Designing a nanobody against a phosphopantetheine-binding protein

The target was a phosphopantetheine-binding protein from Terasakiella pusilla.

Target sequence, which may be one domain of the protein: MTKQMTREEVTEFLFSKEWVPGVTLDESSLDKTFSEVGLDSLDLLNVIVEFEDELEIDIDINGEENISTLNNVIDLILRIQADPKIQQVG

Starting nanobody, numbered sequentially along the chain: QVQLQESGGGLVQAGGSLRLSCAASGSIFFYFSVGWYRQAPGKEREFVAGISGGGETKYADSVKGRFTISRDNDTVYLQMNSLKPEDTAVYYCAALPEDPDHPGKAYRYWGQGTQVTVSS

A model of the two together, with the target as the first chain:
């Protein structure tokens, strides 16, 4: 069974997690850079890993992705899960 | 092409120690973040420890005080002391190299995993 999330679900997943103690993400965070919201590159790595686990996929980024903002990450997640080569339907 | 290779796993008695290594091959970035994750059978993969490009470290509560992450050039180490049977898992490293000339572009790499088994 393929697990997929809507944009709303991806966004809510991001808002529901406490990636850094004391940092709250909301709609106003979406177009800010990671630095502006208080996240570092290790936090970004953790965000990606959590989505890989939730969606049960491997996200293979080869440097062509723009992931400067939370919206960029959401766009990436939506694109990756929709890619037929990523889908593992048995 | 950057590739990550984990090593240092194996079988150890409870209370023992292991040191895992995550080595990068290919092109090297001066500033990258590396995280160690683990997955035991039937469980979700979980964060263990990480080190940022600036050298700041983070640890999961379950390993704090027992595990130490460090970096030496292009190799990141995870020193695991006072190992417990619940630490048994496949350990993965992942890296997110930062390119200071292109801050909006990122590369993410995963290793193949190394088995750590802690017997009682």
């Amino acid at each position: 069974m393929t697990k997929q999330m809507t944009r709303e679900e991806v966004t809510e997943f991001l808002f529901s997690k406490e990636w850094v103690p004391g940092v709250t993400l909301d709609e106003s965070s979406l177009d800010k850079t990671f630095s502006e919201v208080g996240l570092d590159s290790l936090d970004l790595l953790n965000v990606i890993v959590e989505f890989e686990d939730e969606l049960e996929i491997d996200i293979d980024i080869n440097g062509e992705e723009n992931i400067s903002t939370l919206n960029n990450v959401i766009d990436l997640i939506l694109r990756i899960q929709a890619d037929p080569k990523i889908q593992q339907v048995g | 092409q950057v590739q990550l290779q984990e090593s240092g796993g194996g079988l150890v008695q409870a209370g023992g120690s292991l040191r895992l290594s995550c080595a990068a091959s290919g092109s090297i970035f001066f500033y990258f973040s590396v995280g160690w994750y683990r997955q035991a059978p039937g469980k979700e993969r979980e964060f263990v420890a990480g080190i940022s490009g600036g050298g700041e470290t983070k640890y999961a509560d379950s390993v704090k005080g027992r595990f130490t992450i460090s970096r030496d050039n292009d190799t990141v180490y995870l020193q695991m002391n006072s190992l417990k049977p619940e630490d048994t898992a496949v350990y993965y490293c992942a890296a997110l190299p930062e390119d200071p000339d292109h801050p909006g572009k990122a590369y993410r790499y995963w290793g193949q995993g190394t088995q750590v088994t802690v017997s009682s």

All structures and changes in binding described here came from computational evaluation of predicted interfaces, and none was measured.

1. The substitution S33L, in CDR1 of the binder, scored below the starting design. The original serine had donated or accepted a hydrogen bond at target S41 and rested against target S41 and L42. With leucine in its place, the nanobody could not be placed on the target with confidence. Leucine removes a hydroxyl and adds bulk, and this variant alone could not show which mattered. The starting design remained the current lead.

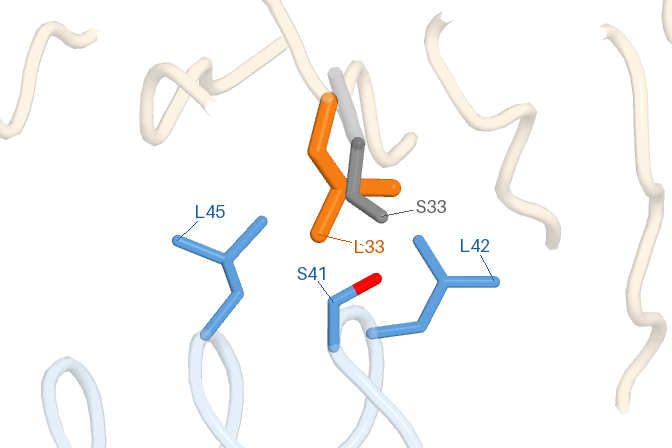
S33L is shown beside target S41, L42 and L45, with the old side chain in gray, the new one in orange and the target residues in blue. Here and below, any dashes link polar atoms that lie close in one sampled model; the text follows the consensus of the predictions, so the two can differ.

2. Y107N, in CDR3, scored about level with the current lead. The tyrosine had lain against G63 in a target loop, whereas the asparagine lay against the adjacent target N62, and binder A106 lost its contact with target I67. Exchanging an aromatic ring for a small amide thus rearranged the local contacts to little net effect, and the substitution was not kept.

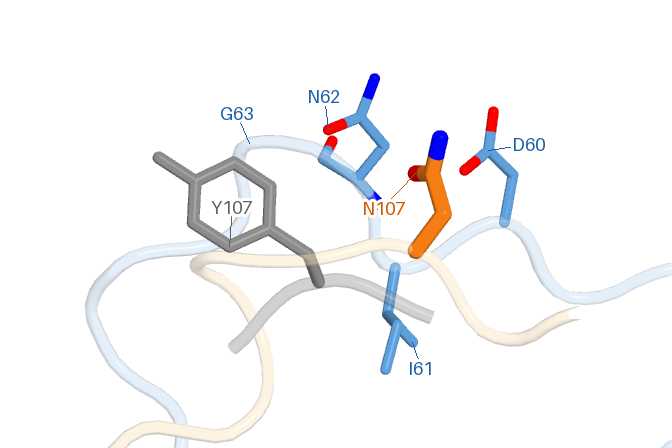
Y107N is shown with target D60, I61, N62 and G63.

3. The predicted effect of Y107I was roughly neutral. Like asparagine, isoleucine shifted the contact from target G63 to N62. A polar side chain and a branched hydrophobic one had now given similar results, which suggested that the starting design depended little on the chemistry of this position. The tyrosine stayed.

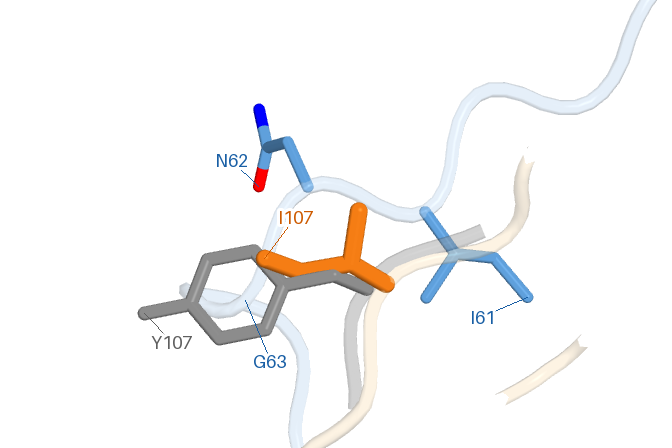
Y107I is shown next to target I61, N62 and G63.

4. With G50K, in CDR2, the nanobody was expected to be a much weaker binder. The glycine had made only glancing contact with target L42, and the lysine variant yielded no reliable model of the complex. A residue with few contacts does not necessarily have spare room around it. Glycine has no side chain, and it may have been this absence that let target L42 approach so closely. The substitution was rejected.

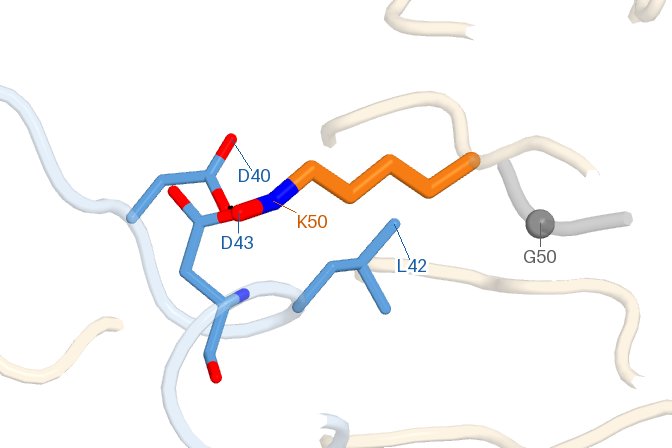
G50K is shown with target D40, L42 and D43.

5. S33W scored far below the current lead. Tryptophan put a large, rigid ring system where the serine had met target S41 and L42, and no convincing bound arrangement emerged. Both enlargements of this CDR1 residue had fared poorly, the bigger one more so. This pointed to a shortage of space, although each had also removed the hydroxyl that bonded to target S41. The current lead was unchanged.

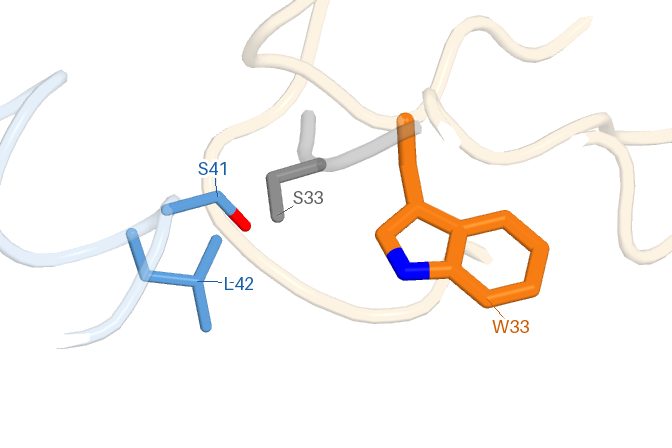
S33W is shown alongside target S41 and L42.

6. L96F, in CDR3, left predicted binding essentially unchanged. The leucine had touched target S41 and L44, and the phenylalanine kept those contacts while extending to target L45 and I61. An aromatic ring is chemically compatible with such a hydrophobic patch, but the broader contact brought no evident benefit, for reasons the contacts did not reveal. Leucine was retained.

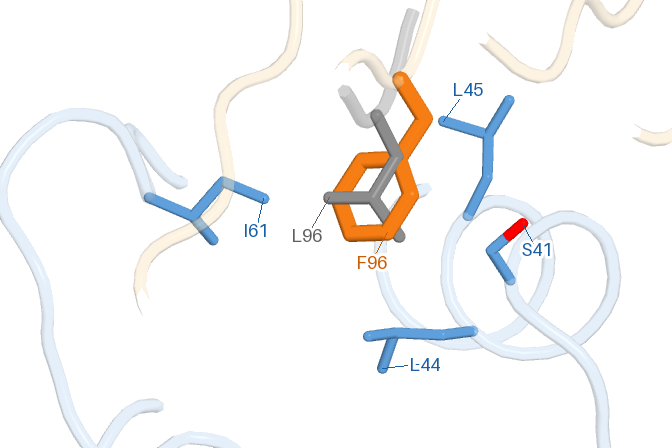
L96F is shown among target S41, L44, L45 and I61.

7. S33A scored above the current lead. Alanine gave up the serine's hydrogen bond to target S41 but still sat against target S41 and L42. Elsewhere, the backbone of binder G53 formed a hydrogen bond to target S41 and binder K105 came against target G63, while binder R45 lost its salt bridge to target E52. The hydroxyl was evidently dispensable, which made bulk the likelier problem with leucine and tryptophan. A methyl group may suit the tight space beside target L42, particularly when a backbone group can supply target S41 with a polar partner. The S33A variant became the current lead.

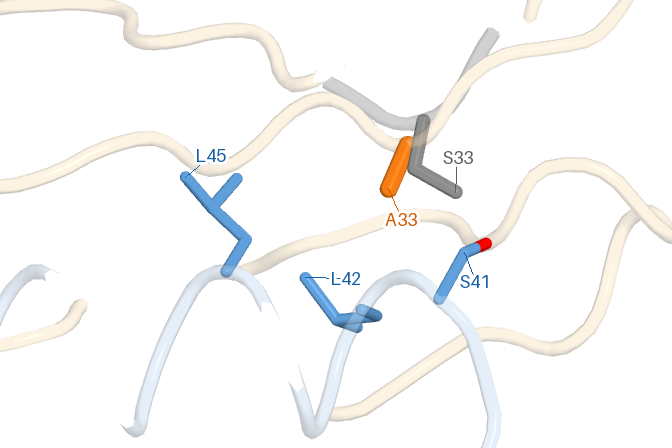
S33A is shown with target S41, L42 and L45.

8. The predicted effect of E56T, in CDR2, was negative. The glutamate had only skimmed target D40, and because both are negatively charged, a neutral replacement might have seemed helpful. Threonine, however, made only marginal contact with target D40 and L42, and the backbone hydrogen bond between binder R108 and target I61 disappeared. That distant loss may have contributed, but the contacts at position 56 itself did not explain the result. The glutamate was kept.

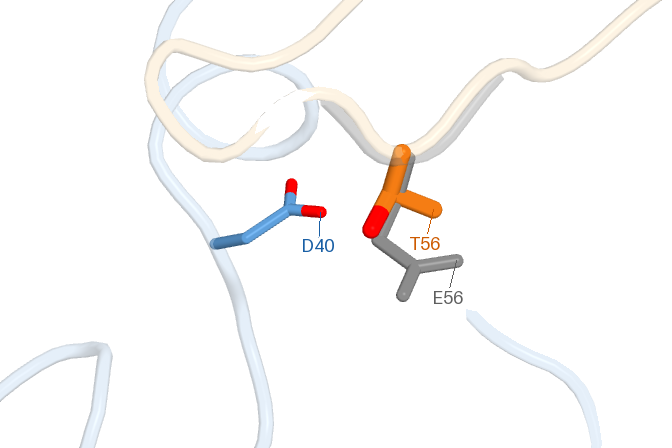
E56T is shown near target D40.

9. G35Q, in CDR1, was expected to give a far weaker binder. The glycine had lain just within reach of target L42 and L45, and with glutamine there was no dependable prediction of how the proteins met. A long polar side chain would probably crowd these leucines, whose side chains offer an amide no hydrogen-bonding partner. The variant was dropped.

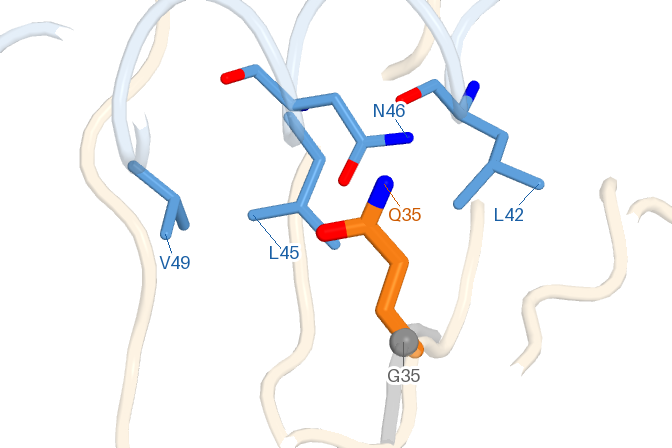
G35Q is overlaid on the earlier design's pose, with target L42, L45, N46 and V49.

10. A94V, in CDR3, scored below the current lead. Valine touched target L45 just as alanine had, so its extra methyl groups gained no new partner. Meanwhile, binder R45 no longer pressed against target D53, and binder R108 lost contact with target I48. The branched side chain may have held the surfaces slightly apart, loosening contacts elsewhere despite being a good chemical match for leucine. Alanine remained.

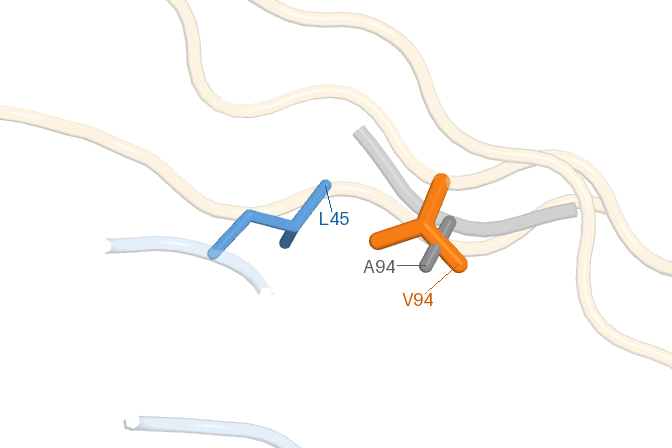
A94V is shown against target L45.

11. K58I, in CDR2, had a strongly negative predicted effect. The lysine had served a double purpose, lying against target L42 and forming a salt bridge with target D43. Isoleucine could offer hydrocarbon to the leucine but no charge to the aspartate, and the variant's position on the target could not be established. Loss of the charge pair was a plausible cause, although the branching of isoleucine close to the backbone could also have interfered. The substitution was not adopted.

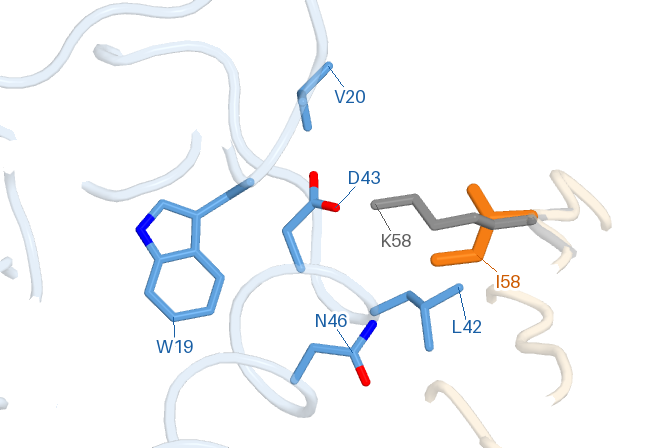
K58I is overlaid on the earlier design's pose, with target W19, V20, L42, D43 and N46.

12. G35V scored far below the current lead. The glycine's light contact with target L42 and L45 gave way to a complex that could not be modelled reliably. Valine is smaller than glutamine and hydrophobic like the target leucines, so polarity alone could not account for both results at this position. The simpler inference was that there was too little room for either side chain, and the glycine stayed.

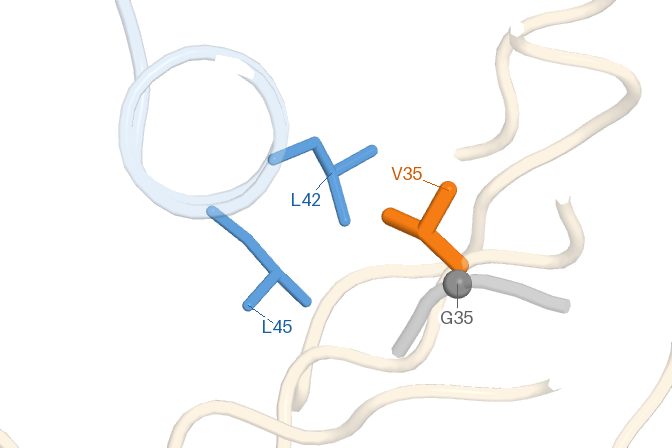
G35V is shown with target L42 and L45.

13. The K58L variant was expected to be a much weaker binder. Leucine could not reproduce the lysine's salt bridge to target D43, and no trustworthy arrangement was found to show whether it still met target L42. Since leucine branches farther from the backbone than isoleucine and also fared very poorly, the missing positive charge became the more likely explanation, perhaps together with the loss of lysine's flexibility. Lysine was retained.

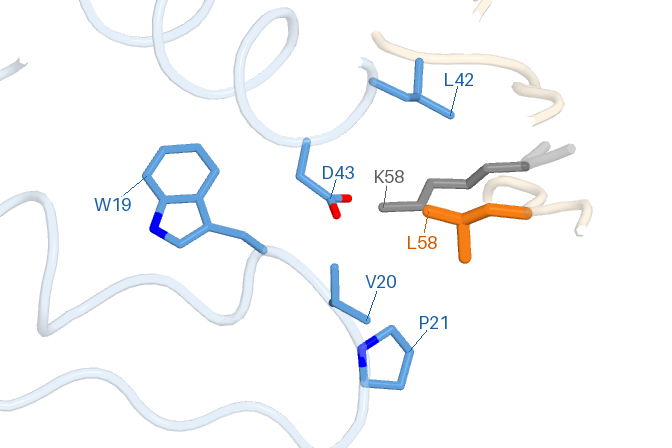
K58L is shown near target W19, V20, P21, L42 and D43.

14. For A33M, the predicted effect was large and negative. Methionine preserved the alanine's contacts with target S41 and L42 and reached target L45 as well, and binder R45 regained its salt bridge to target E52. However, the backbone of binder G53 lost its hydrogen bond to target S41, and binder R108 lost both its contact with target I48 and a salt bridge to target D58. Even a flexible side chain seemed too large here, apparently fitting only at the expense of other parts of the interface. This agreed with the results for leucine and tryptophan, and alanine stayed.

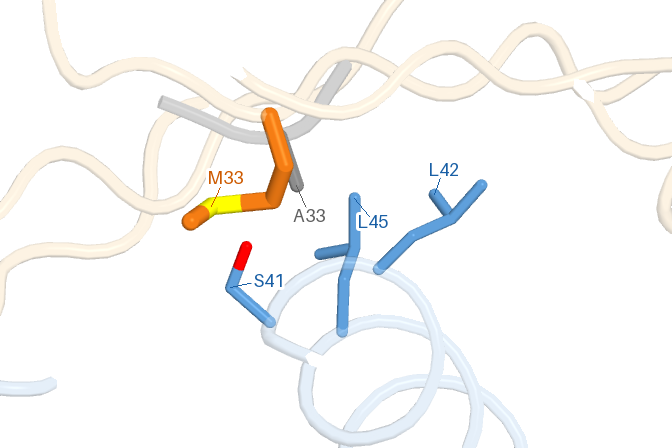
A33M is shown beside target S41, L42 and L45.

15. Y107N, now made on the design carrying S33A, scored below the current lead. In this background the tyrosine had rested on both target N62 and G63. Asparagine kept the contact with N62 and formed a hydrogen bond to the backbone of G63, but the backbone bond between binder A106 and target G63 was lost. Binder R45 also drew away from target D53, as did binder R108 from target I61. The same substitution had been neutral in the starting design, so the ring may have become more useful as CDR3 settled differently after S33A. The tyrosine was kept.

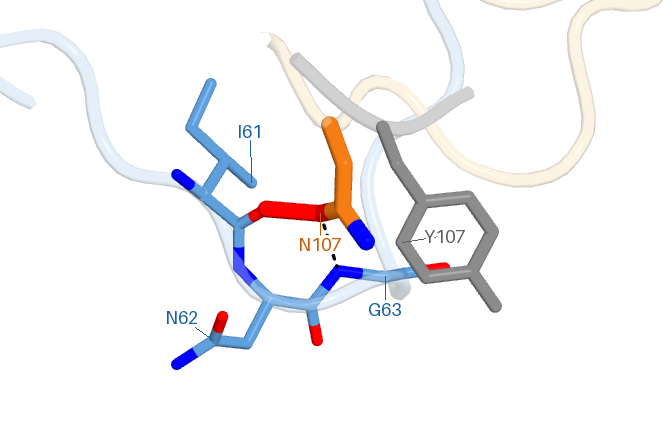
Y107N is shown with target I61, N62 and G63.

16. G50D was expected to make the nanobody a far weaker binder. Aspartate introduced a charged group where the glycine had just grazed target L42, and the predicted binding arrangement became uncertain. Side chains of opposite charge had now both done badly at this position, so the sign of the charge was unlikely to be the issue. Crowding, or the cost of burying any charge beside a leucine, would fit both variants. The glycine remained.

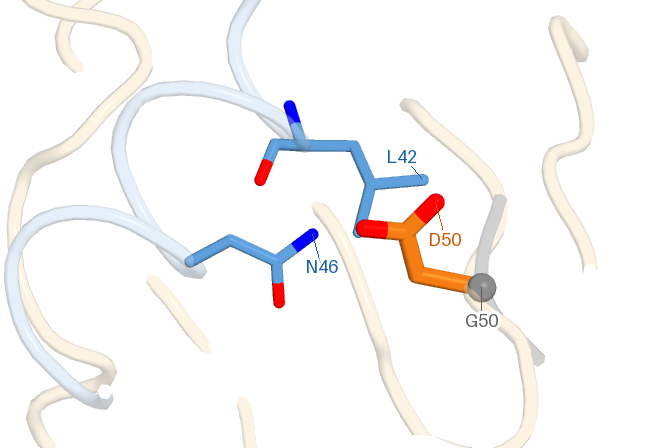
G50D is overlaid on the earlier design's pose, with target L42 and N46.

17. A106Y, in CDR3, had a positive predicted effect. The alanine had touched target I67 and shared a backbone hydrogen bond with target G63. Tyrosine preserved both interactions and also reached target L44. In addition, the backbone of binder P103 gained a hydrogen bond to target N66, although binder R108 lost contact with target I48. The ring probably helped by covering hydrophobic surface between a target helix and a target loop that a methyl group could not span. The S33A/A106Y variant became the current lead.

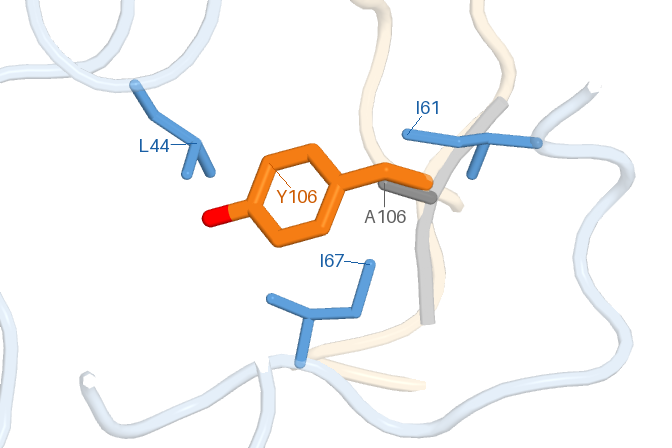
A106Y is shown among target L44, I61 and I67.

18. R108K, in CDR3, scored above the current lead. The arginine had formed salt bridges with target E52 and D58, a hydrogen bond to the backbone of target I59, and a backbone-to-backbone bond with target I61, against which it also lay. Lysine maintained all of these and added close contact with target I48 and E52. Its compact amino group may have served the acidic residues as well as arginine's broad guanidinium group had, while letting the hydrocarbon chain settle nearer the helix. The substitution was kept.

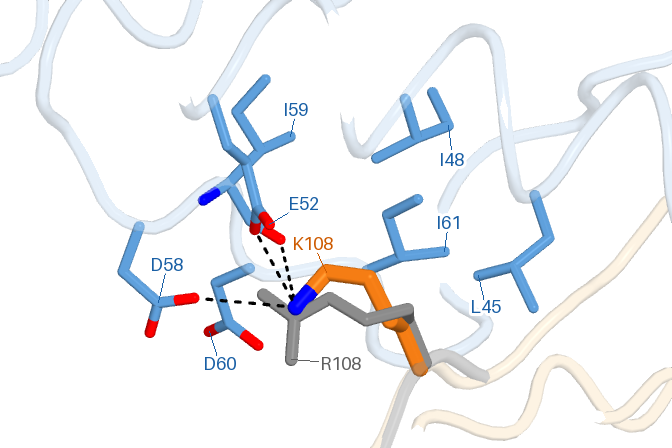
R108K is shown with target L45, I48, E52, D58, I59, D60 and I61.

The best design overall carried S33A/A106Y/R108K. It scored far above the starting nanobody, and its interface was predicted with confidence.

Final sequence: QVQLQESGGGLVQAGGSLRLSCAASGSIFFYFAVGWYRQAPGKEREFVAGISGGGETKYADSVKGRFTISRDNDTVYLQMNSLKPEDTAVYYCAALPEDPDHPGKYYKYWGQGTQVTVSS

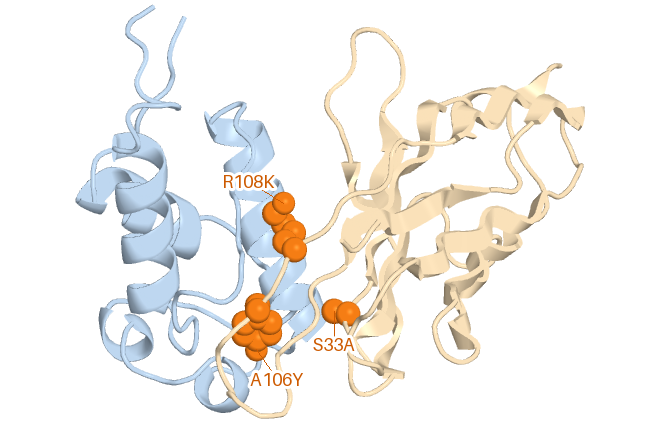
The whole final complex is shown with the target in pale blue, the binder in pale orange and the side chains that differ from the start as orange spheres.

Against this target, the predictions favored small binder residues facing the helical stretch that carries target S41, L42 and L45. These were alanine at binder positions 33 and 94 and glycine at 35 and 50, where every larger replacement scored lower. Bulk was better placed at binder position 106, where a tyrosine spanned target L44 and I67, while position 96 accepted either leucine or phenylalanine.

Around this hydrophobic center, the predictions favored long, positively charged side chains that could both lie on nonpolar surface and reach an acid. Binder K58 did so with target L42 and D43, and binder K108 with target I48, I61, E52 and D58. The CDR3 backbone added hydrogen bonds along the target loop at I61, G63, N66 and I67. Binder framework residues Y37, R45, F47 and W110 completed the modelled interface along the target helix from L42 to D53, although none was varied.

The predictions argued against enlarging the small binder residues, putting a charge at position 50 or exchanging K58 for a purely hydrophobic residue. Once S33A was present, they also preferred binder E56 to threonine and Y107 to asparagine. Above all, they favored a binder that left room for the target's helical leucines and added contact without breaking the surrounding backbone hydrogen bonds.